# Fitting a minibinder to a helix and its neighboring strand

The surface this binder covers on UPF0102 protein GSM42_05530, from Thermoactinomycetaceae, is one face of a helix beside a loop that runs into a strand. It mixes hydrophobic and charged side chains. Everything said here about structures and binding comes from computation, not measurement.

Target: MIDPRKETGRRGEDMAAGYLVSKGWELVARNWATNLGELDIVANDGLHVVFVEVRTTTSNQFGLGFQSVDYRKQQQVRRLATQFLQQQQMGDLPLRFDVISVLLSKERAFVDLQHLEGVF

Starting 89-residue minibinder: MIELFKKLSPEDQEEILERVEKFLRQFLAILRDMYEEIMEEKEEKKEKGEPTDSILDKLADFISDALIILFFQKESIKEEIKRIKREQQ

The binder's second helix meets the loop and strand, while its third lies along the target helix. Every substitution is in the binder, and each mutant is built from, and compared with, the best design so far.

## 1. I68->L, F72->S, E75->F, E79->Q

On the third helix, I68 touches target M15 and F110, F72 covers G18 and Y19, E75 meets Y19, and E79 forms a salt bridge with K23. The mutant is a poorer predicted binder, with no reliable placement. Losing the ring at 72 is one plausible cause.

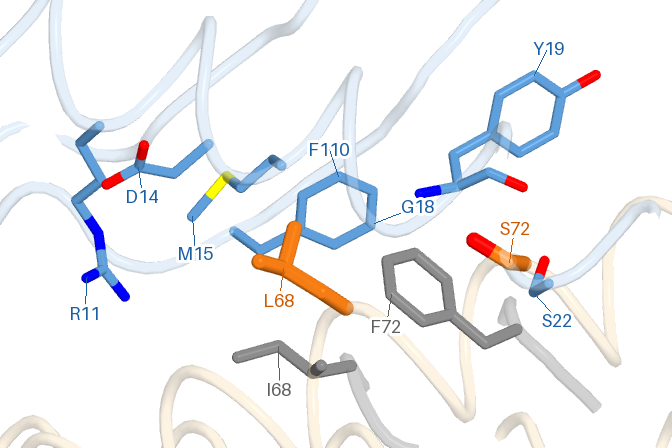
F72->S and I68->L, old side chains gray and new ones orange, with target residues including M15, Y19 and F110 in blue. These views use one predicted model apiece and draw its polar contacts as dashes; the text follows the consensus of the predictions, so the two can differ.

## 2. M39->I, I68->V, F72->Y, E79->A

Second-helix M39 grazes target E107, while I68, F72 and E79 make the contacts just described. Predicted binding is stronger, and all four substitutions carry forward. Y72 reaches target S22 and hydrogen-bonds to the M15 backbone. I39, V68 and A79 keep their neighbors, though the salt bridge goes. The new hydrogen bond may help, but its effect is not isolated.

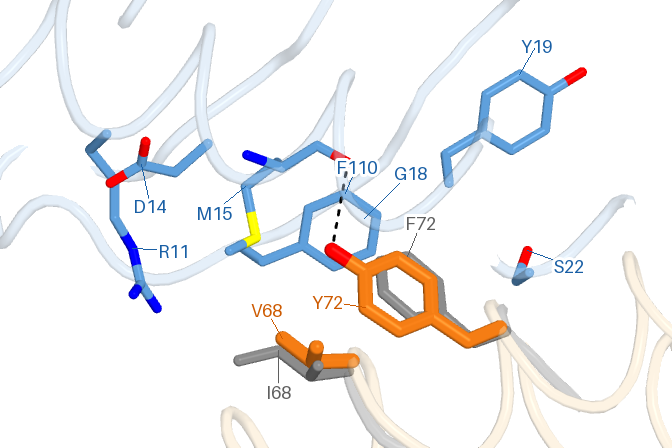
F72->Y and I68->V near target M15, G18, Y19, S22 and F110.

## 3. L67->I, E87->R

Both sit on the third helix, where L67 brushes target F110 and E87 has no lasting contact. The pair is predicted to be advantageous and is kept. Neither position gains a contact that explains this, although binder K82 no longer sits near the like-charged target K23.

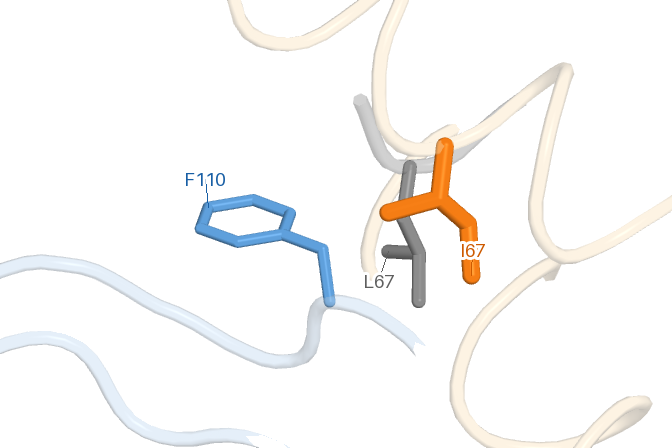
L67->I beside target F110.

## 4. I67->L, V68->Y

I67 lightly touches target F110, and V68 rests against M15 and F110. Predicted binding is far weaker, and the binder's position becomes uncertain. Since earlier designs accommodate leucine at 67, tyrosine's bulk at 68 is the likelier problem.

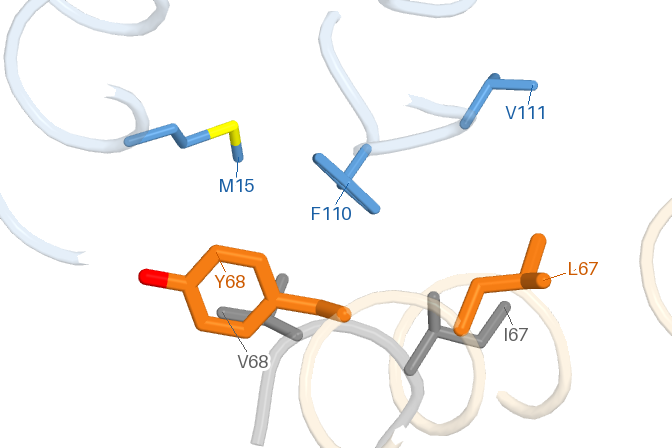
V68->Y and I67->L near target M15, F110 and V111.

## 5. I39->E, Y72->F

I39 lies against target E107, and Y72 hydrogen-bonds to the M15 backbone. This mutant is a poorer predicted binder. F72 still covers the helix but cannot make that bond, while E39 puts a negative charge beside E107. Either could be responsible.

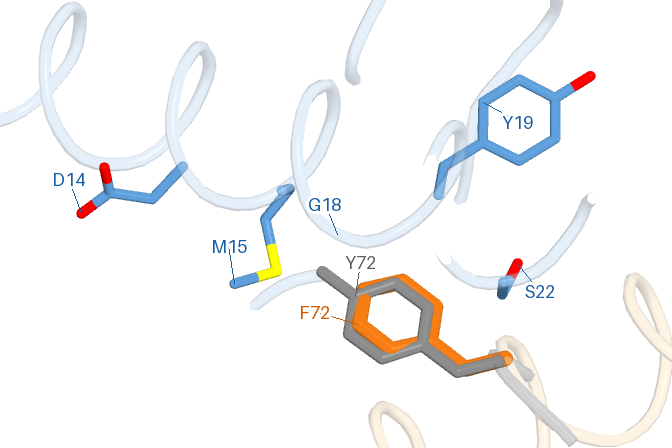
Y72->F near target M15, G18, Y19 and S22.

## 6. Y72->K, E75->Y

Y72 spans target G18, Y19 and S22, and E75 leans on Y19. The substitutions are predicted to be very damaging, leaving no convincing complex. Glycine's lack of a side chain exposes a flat patch at G18, which probably suits a ring better than a flexible, charged lysine.

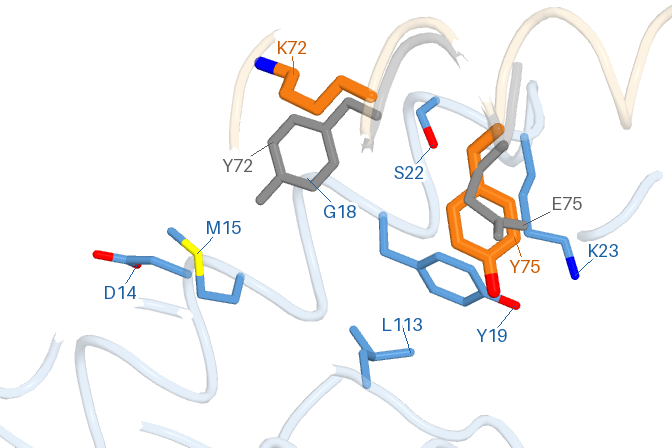
Y72->K and E75->Y, overlaid on the earlier pose, near target G18, Y19 and K23.

## 7. Y72->F, S76->Y

Y72 and S76, a helical turn apart, hydrogen-bond to the target backbone at M15 and S22, respectively. The result is a much poorer predicted binder. Both bonds disappear, and Y76 only skims S22. F72 stays in contact, suggesting that packing alone does not replace these polar anchors.

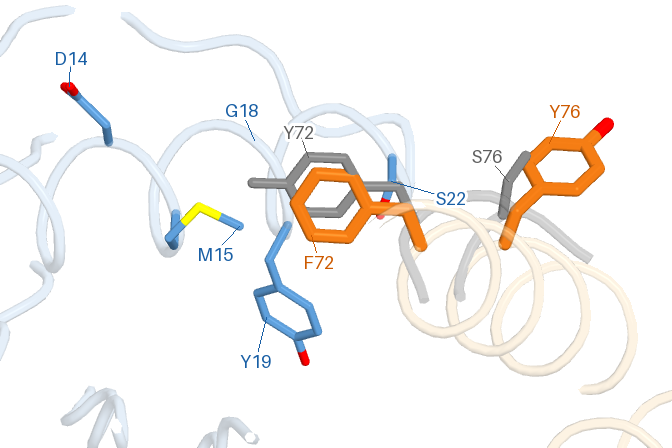
Y72->F and S76->Y near target M15, Y19 and S22.

## 8. S64->D, I77->A

On the third helix, S64 grazes target A109 and F110, while I77 makes no consistent contact. Predicted binding is stronger, so both substitutions stay. D64 forms a salt bridge with target R11, rests on A109 and hydrogen-bonds to the F110 backbone. Gripping both helix and loop probably explains the gain, though A77 may contribute.

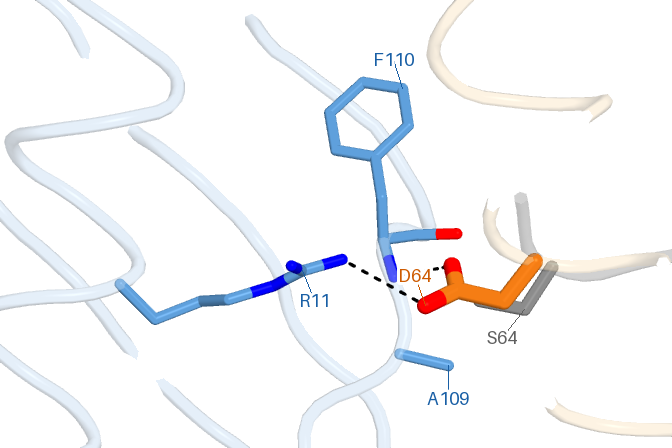
S64->D near target R11, A109 and F110.

## 9. L56->I, D64->A, V68->Y, A77->L

D64 links target R11 to the loop, and V68 touches M15 and F110. Binder L56 and A77 lack stable target contacts. This combination is predicted to be severely damaging, with no dependable binding geometry. Alanine cannot supply the aspartate's polar contacts, and tyrosine may again crowd position 68.

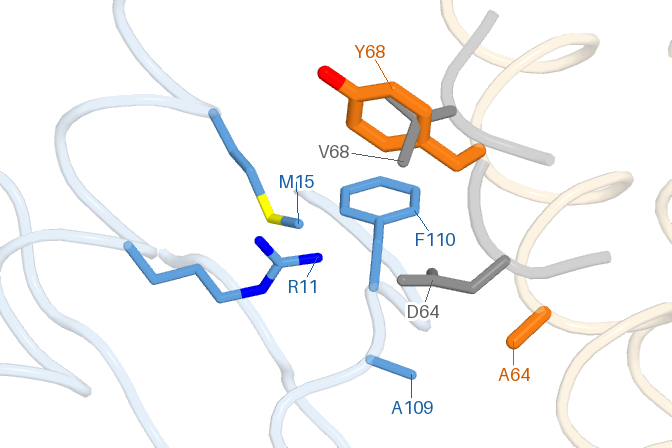
V68->Y and D64->A near target R11, M15 and F110.

## 10. D64->R, F71->L, Y72->M

D64 pairs with target R11, F71 nestles against Y19, F110 and L113, and Y72 covers the helix. Predicted binding is much weaker, and no clear arrangement emerges. Arginine may repel R11, while removing two rings probably thins the hydrophobic center.

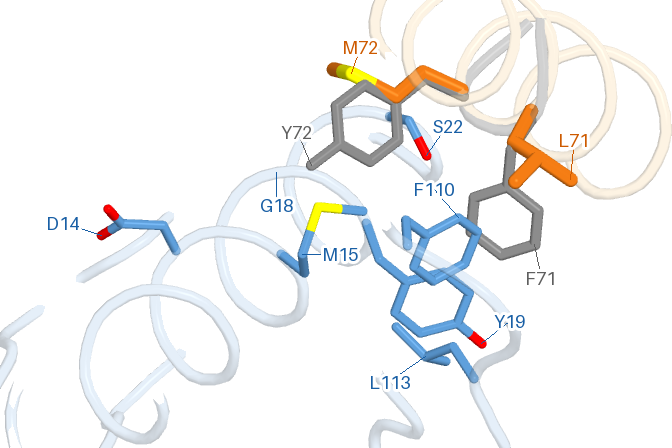
Y72->M and F71->L, overlaid on the earlier pose, near target Y19, F110 and L113.

## 11. I39->M, D64->E, V68->F, Y72->F

I39 brushes target E107, D64 pairs with R11, and V68 and Y72 both contact M15. The mutant is a far poorer predicted binder and cannot be placed reliably. Another ring at 68 fits the crowding explanation, but lengthening the acid at 64 or losing the hydroxyl at 72 could also matter.

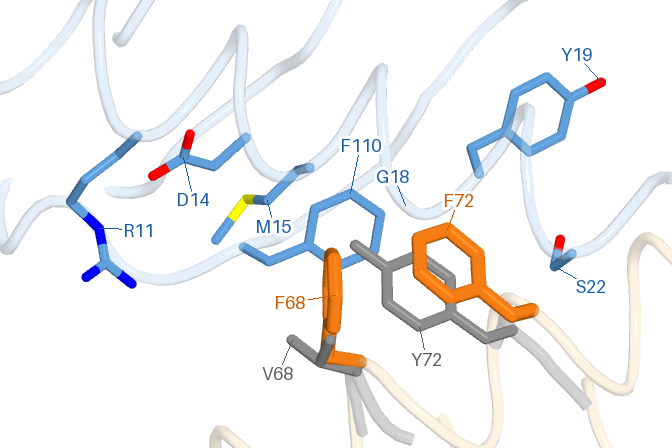
Y72->F and V68->F near target M15, Y19 and F110.

## 12. Y35->F, A79->V

Second-helix Y35 rests on target A109, and A79 meets K23. These substitutions are predicted to be highly damaging. With no trustworthy model of the complex, contacts cannot tell us whether the missing hydroxyl or the branched valine is at fault.

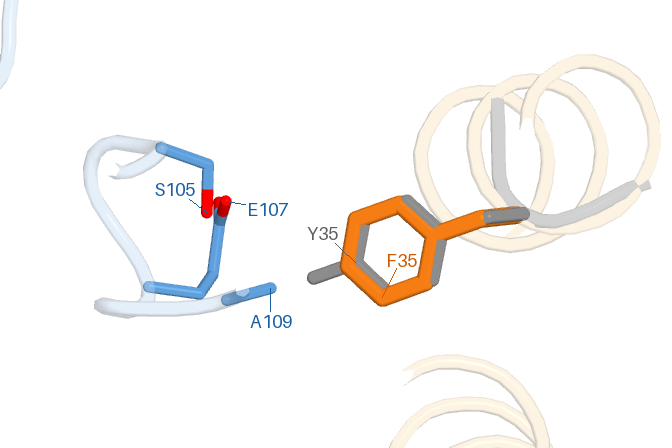
Y35->F, overlaid on the earlier pose, near target S105, E107 and A109.

## 13. R32->H, Y35->M, E80->R

Second-helix R32 hydrogen-bonds to the backbone of target V111, and Y35 touches A109. Third-helix E80 has no regular target partner. The mutant is a better predicted binder, and all three substitutions carry forward. H32 lies against V111 without the hydrogen bond, and M35 scarcely reaches A109. The benefit may be indirect: binder K42 now forms a salt bridge with target E107, and binder I67 settles onto F110.

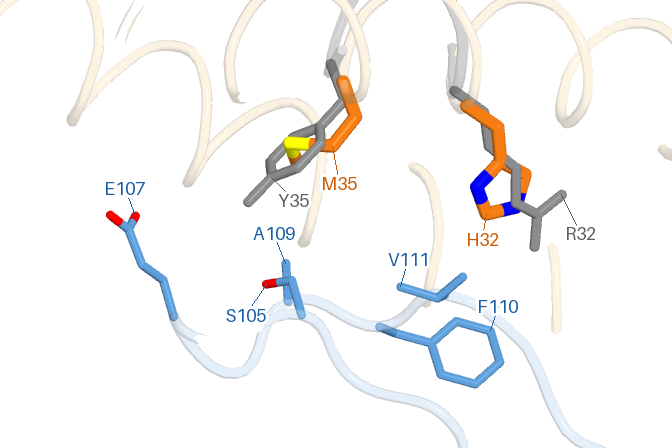
R32->H and Y35->M near target E107, A109 and V111.

## 14. M35->L, E36->G, Y72->T, E75->D

M35 skims target A109, E36 has no persistent contact, and Y72 and E75 both lie against Y19. Predicted binding is far weaker, with the binder's placement unresolved. Threonine probably covers too little of the target helix, and glycine may loosen the binder's second helix.

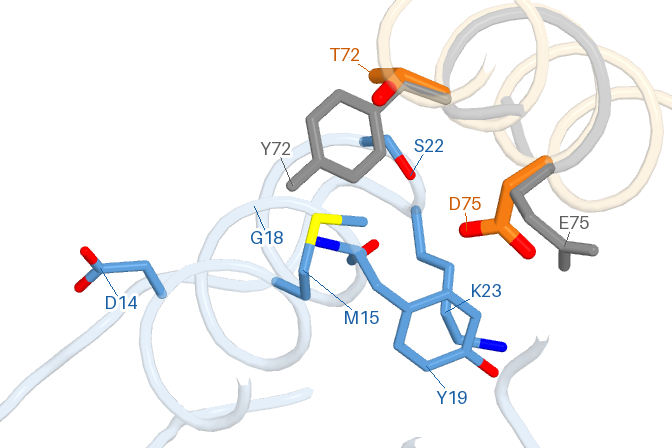
Y72->T and E75->D, overlaid on the earlier pose, near target M15, G18 and Y19.

## 15. D64->N, A79->W

D64 engages target R11, A109 and F110, while A79 touches K23. This is a much poorer predicted binder. Neutral N64 keeps the loop contacts but loses the salt bridge. W79 still meets K23, but binder R83 loses its hydrogen bond to that residue's backbone, perhaps displaced by the large ring.

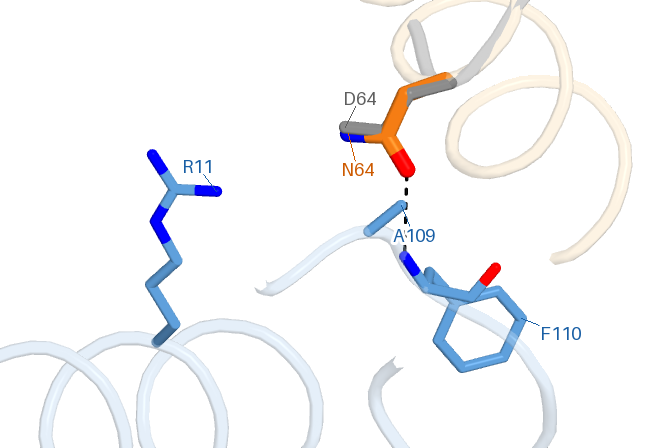
D64->N near target R11, A109 and F110.

## 16. D64->N, A79->E

Again D64 starts out paired with target R11, and A79 against K23. Predicted binding is weaker. E79 restores the salt bridge to K23, while N64 gives up the one to R11. The trade suggests that charge matters more at 64, though neither substitution is tested alone.

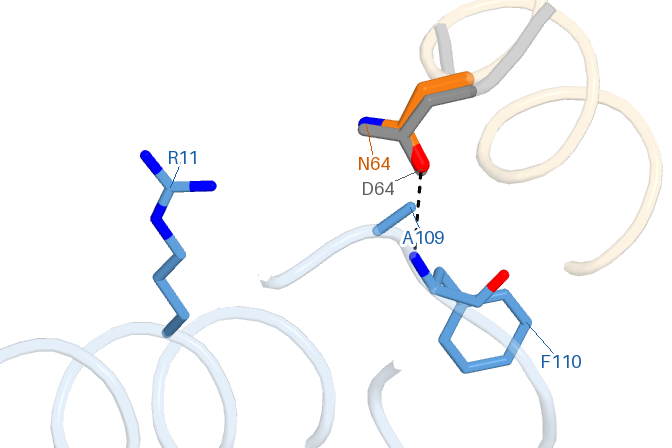
D64->N beside target R11, A109 and F110.

## 17. H32->V, S76->Q

H32 rests on target V111, and S76 now only grazes S22. The pair is predicted to be strongly damaging. No well-defined complex emerges, so the contacts offer no explanation. Valine's low helix propensity or glutamine's length could contribute.

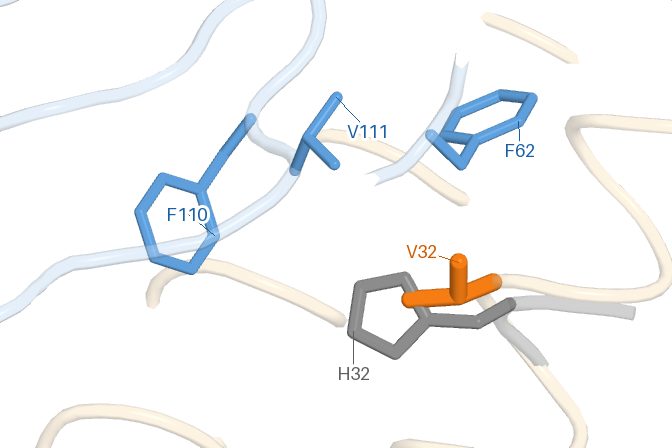
H32->V, overlaid on the earlier pose, near target F62, F110 and V111.

## What this target wants from a binder

The best design overall is mutant 13, a far better predicted binder than the start, with a confidently modelled interface. It carries R32->H, Y35->M, M39->I, S64->D, L67->I, I68->V, F72->Y, I77->A, E79->A, E80->R and E87->R.

Final sequence: MIELFKKLSPEDQEEILERVEKFLRQFLAILHDMMEEIIEEKEEKKEKGEPTDSILDKLADFIDDAIVILFYQKESAKARIKRIKRRQQ

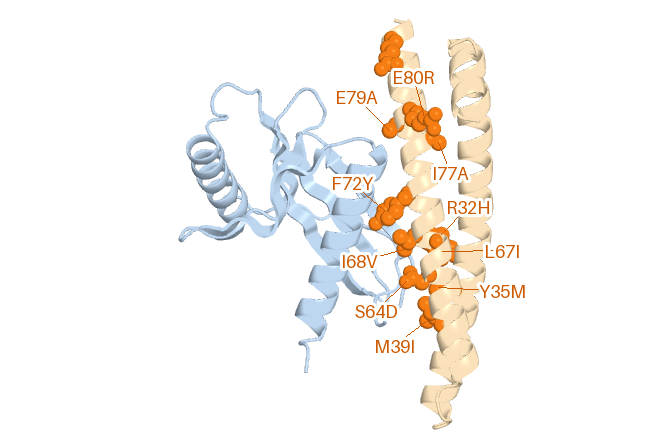
The final complex, with the target pale blue, the binder pale orange and side chains that differ from the start as orange spheres.

Because substitutions always come in groups here, preferences at single positions are inferences. The predictions favor a hydrophobic center on the binder's third helix, with I67, a compact branched V68 and aromatic F71 gathered around target F110. Beside it, they favor tyrosine at 72, covering target G18 and Y19 while bonding to the M15 backbone, and aspartate at 64, reaching both target R11 and the F110 backbone.

At the edges, the favored design sets H32 against target V111, K42 opposite E107, E75 on Y19, and a small A79 and hydrogen-bonding R83 at K23. The predictions argue against rings at binder position 68, losing the ring or hydroxyl at 72, replacing the aspartate at 64, enlarging 76 or 79, and placing an acid at 39 beside target E107.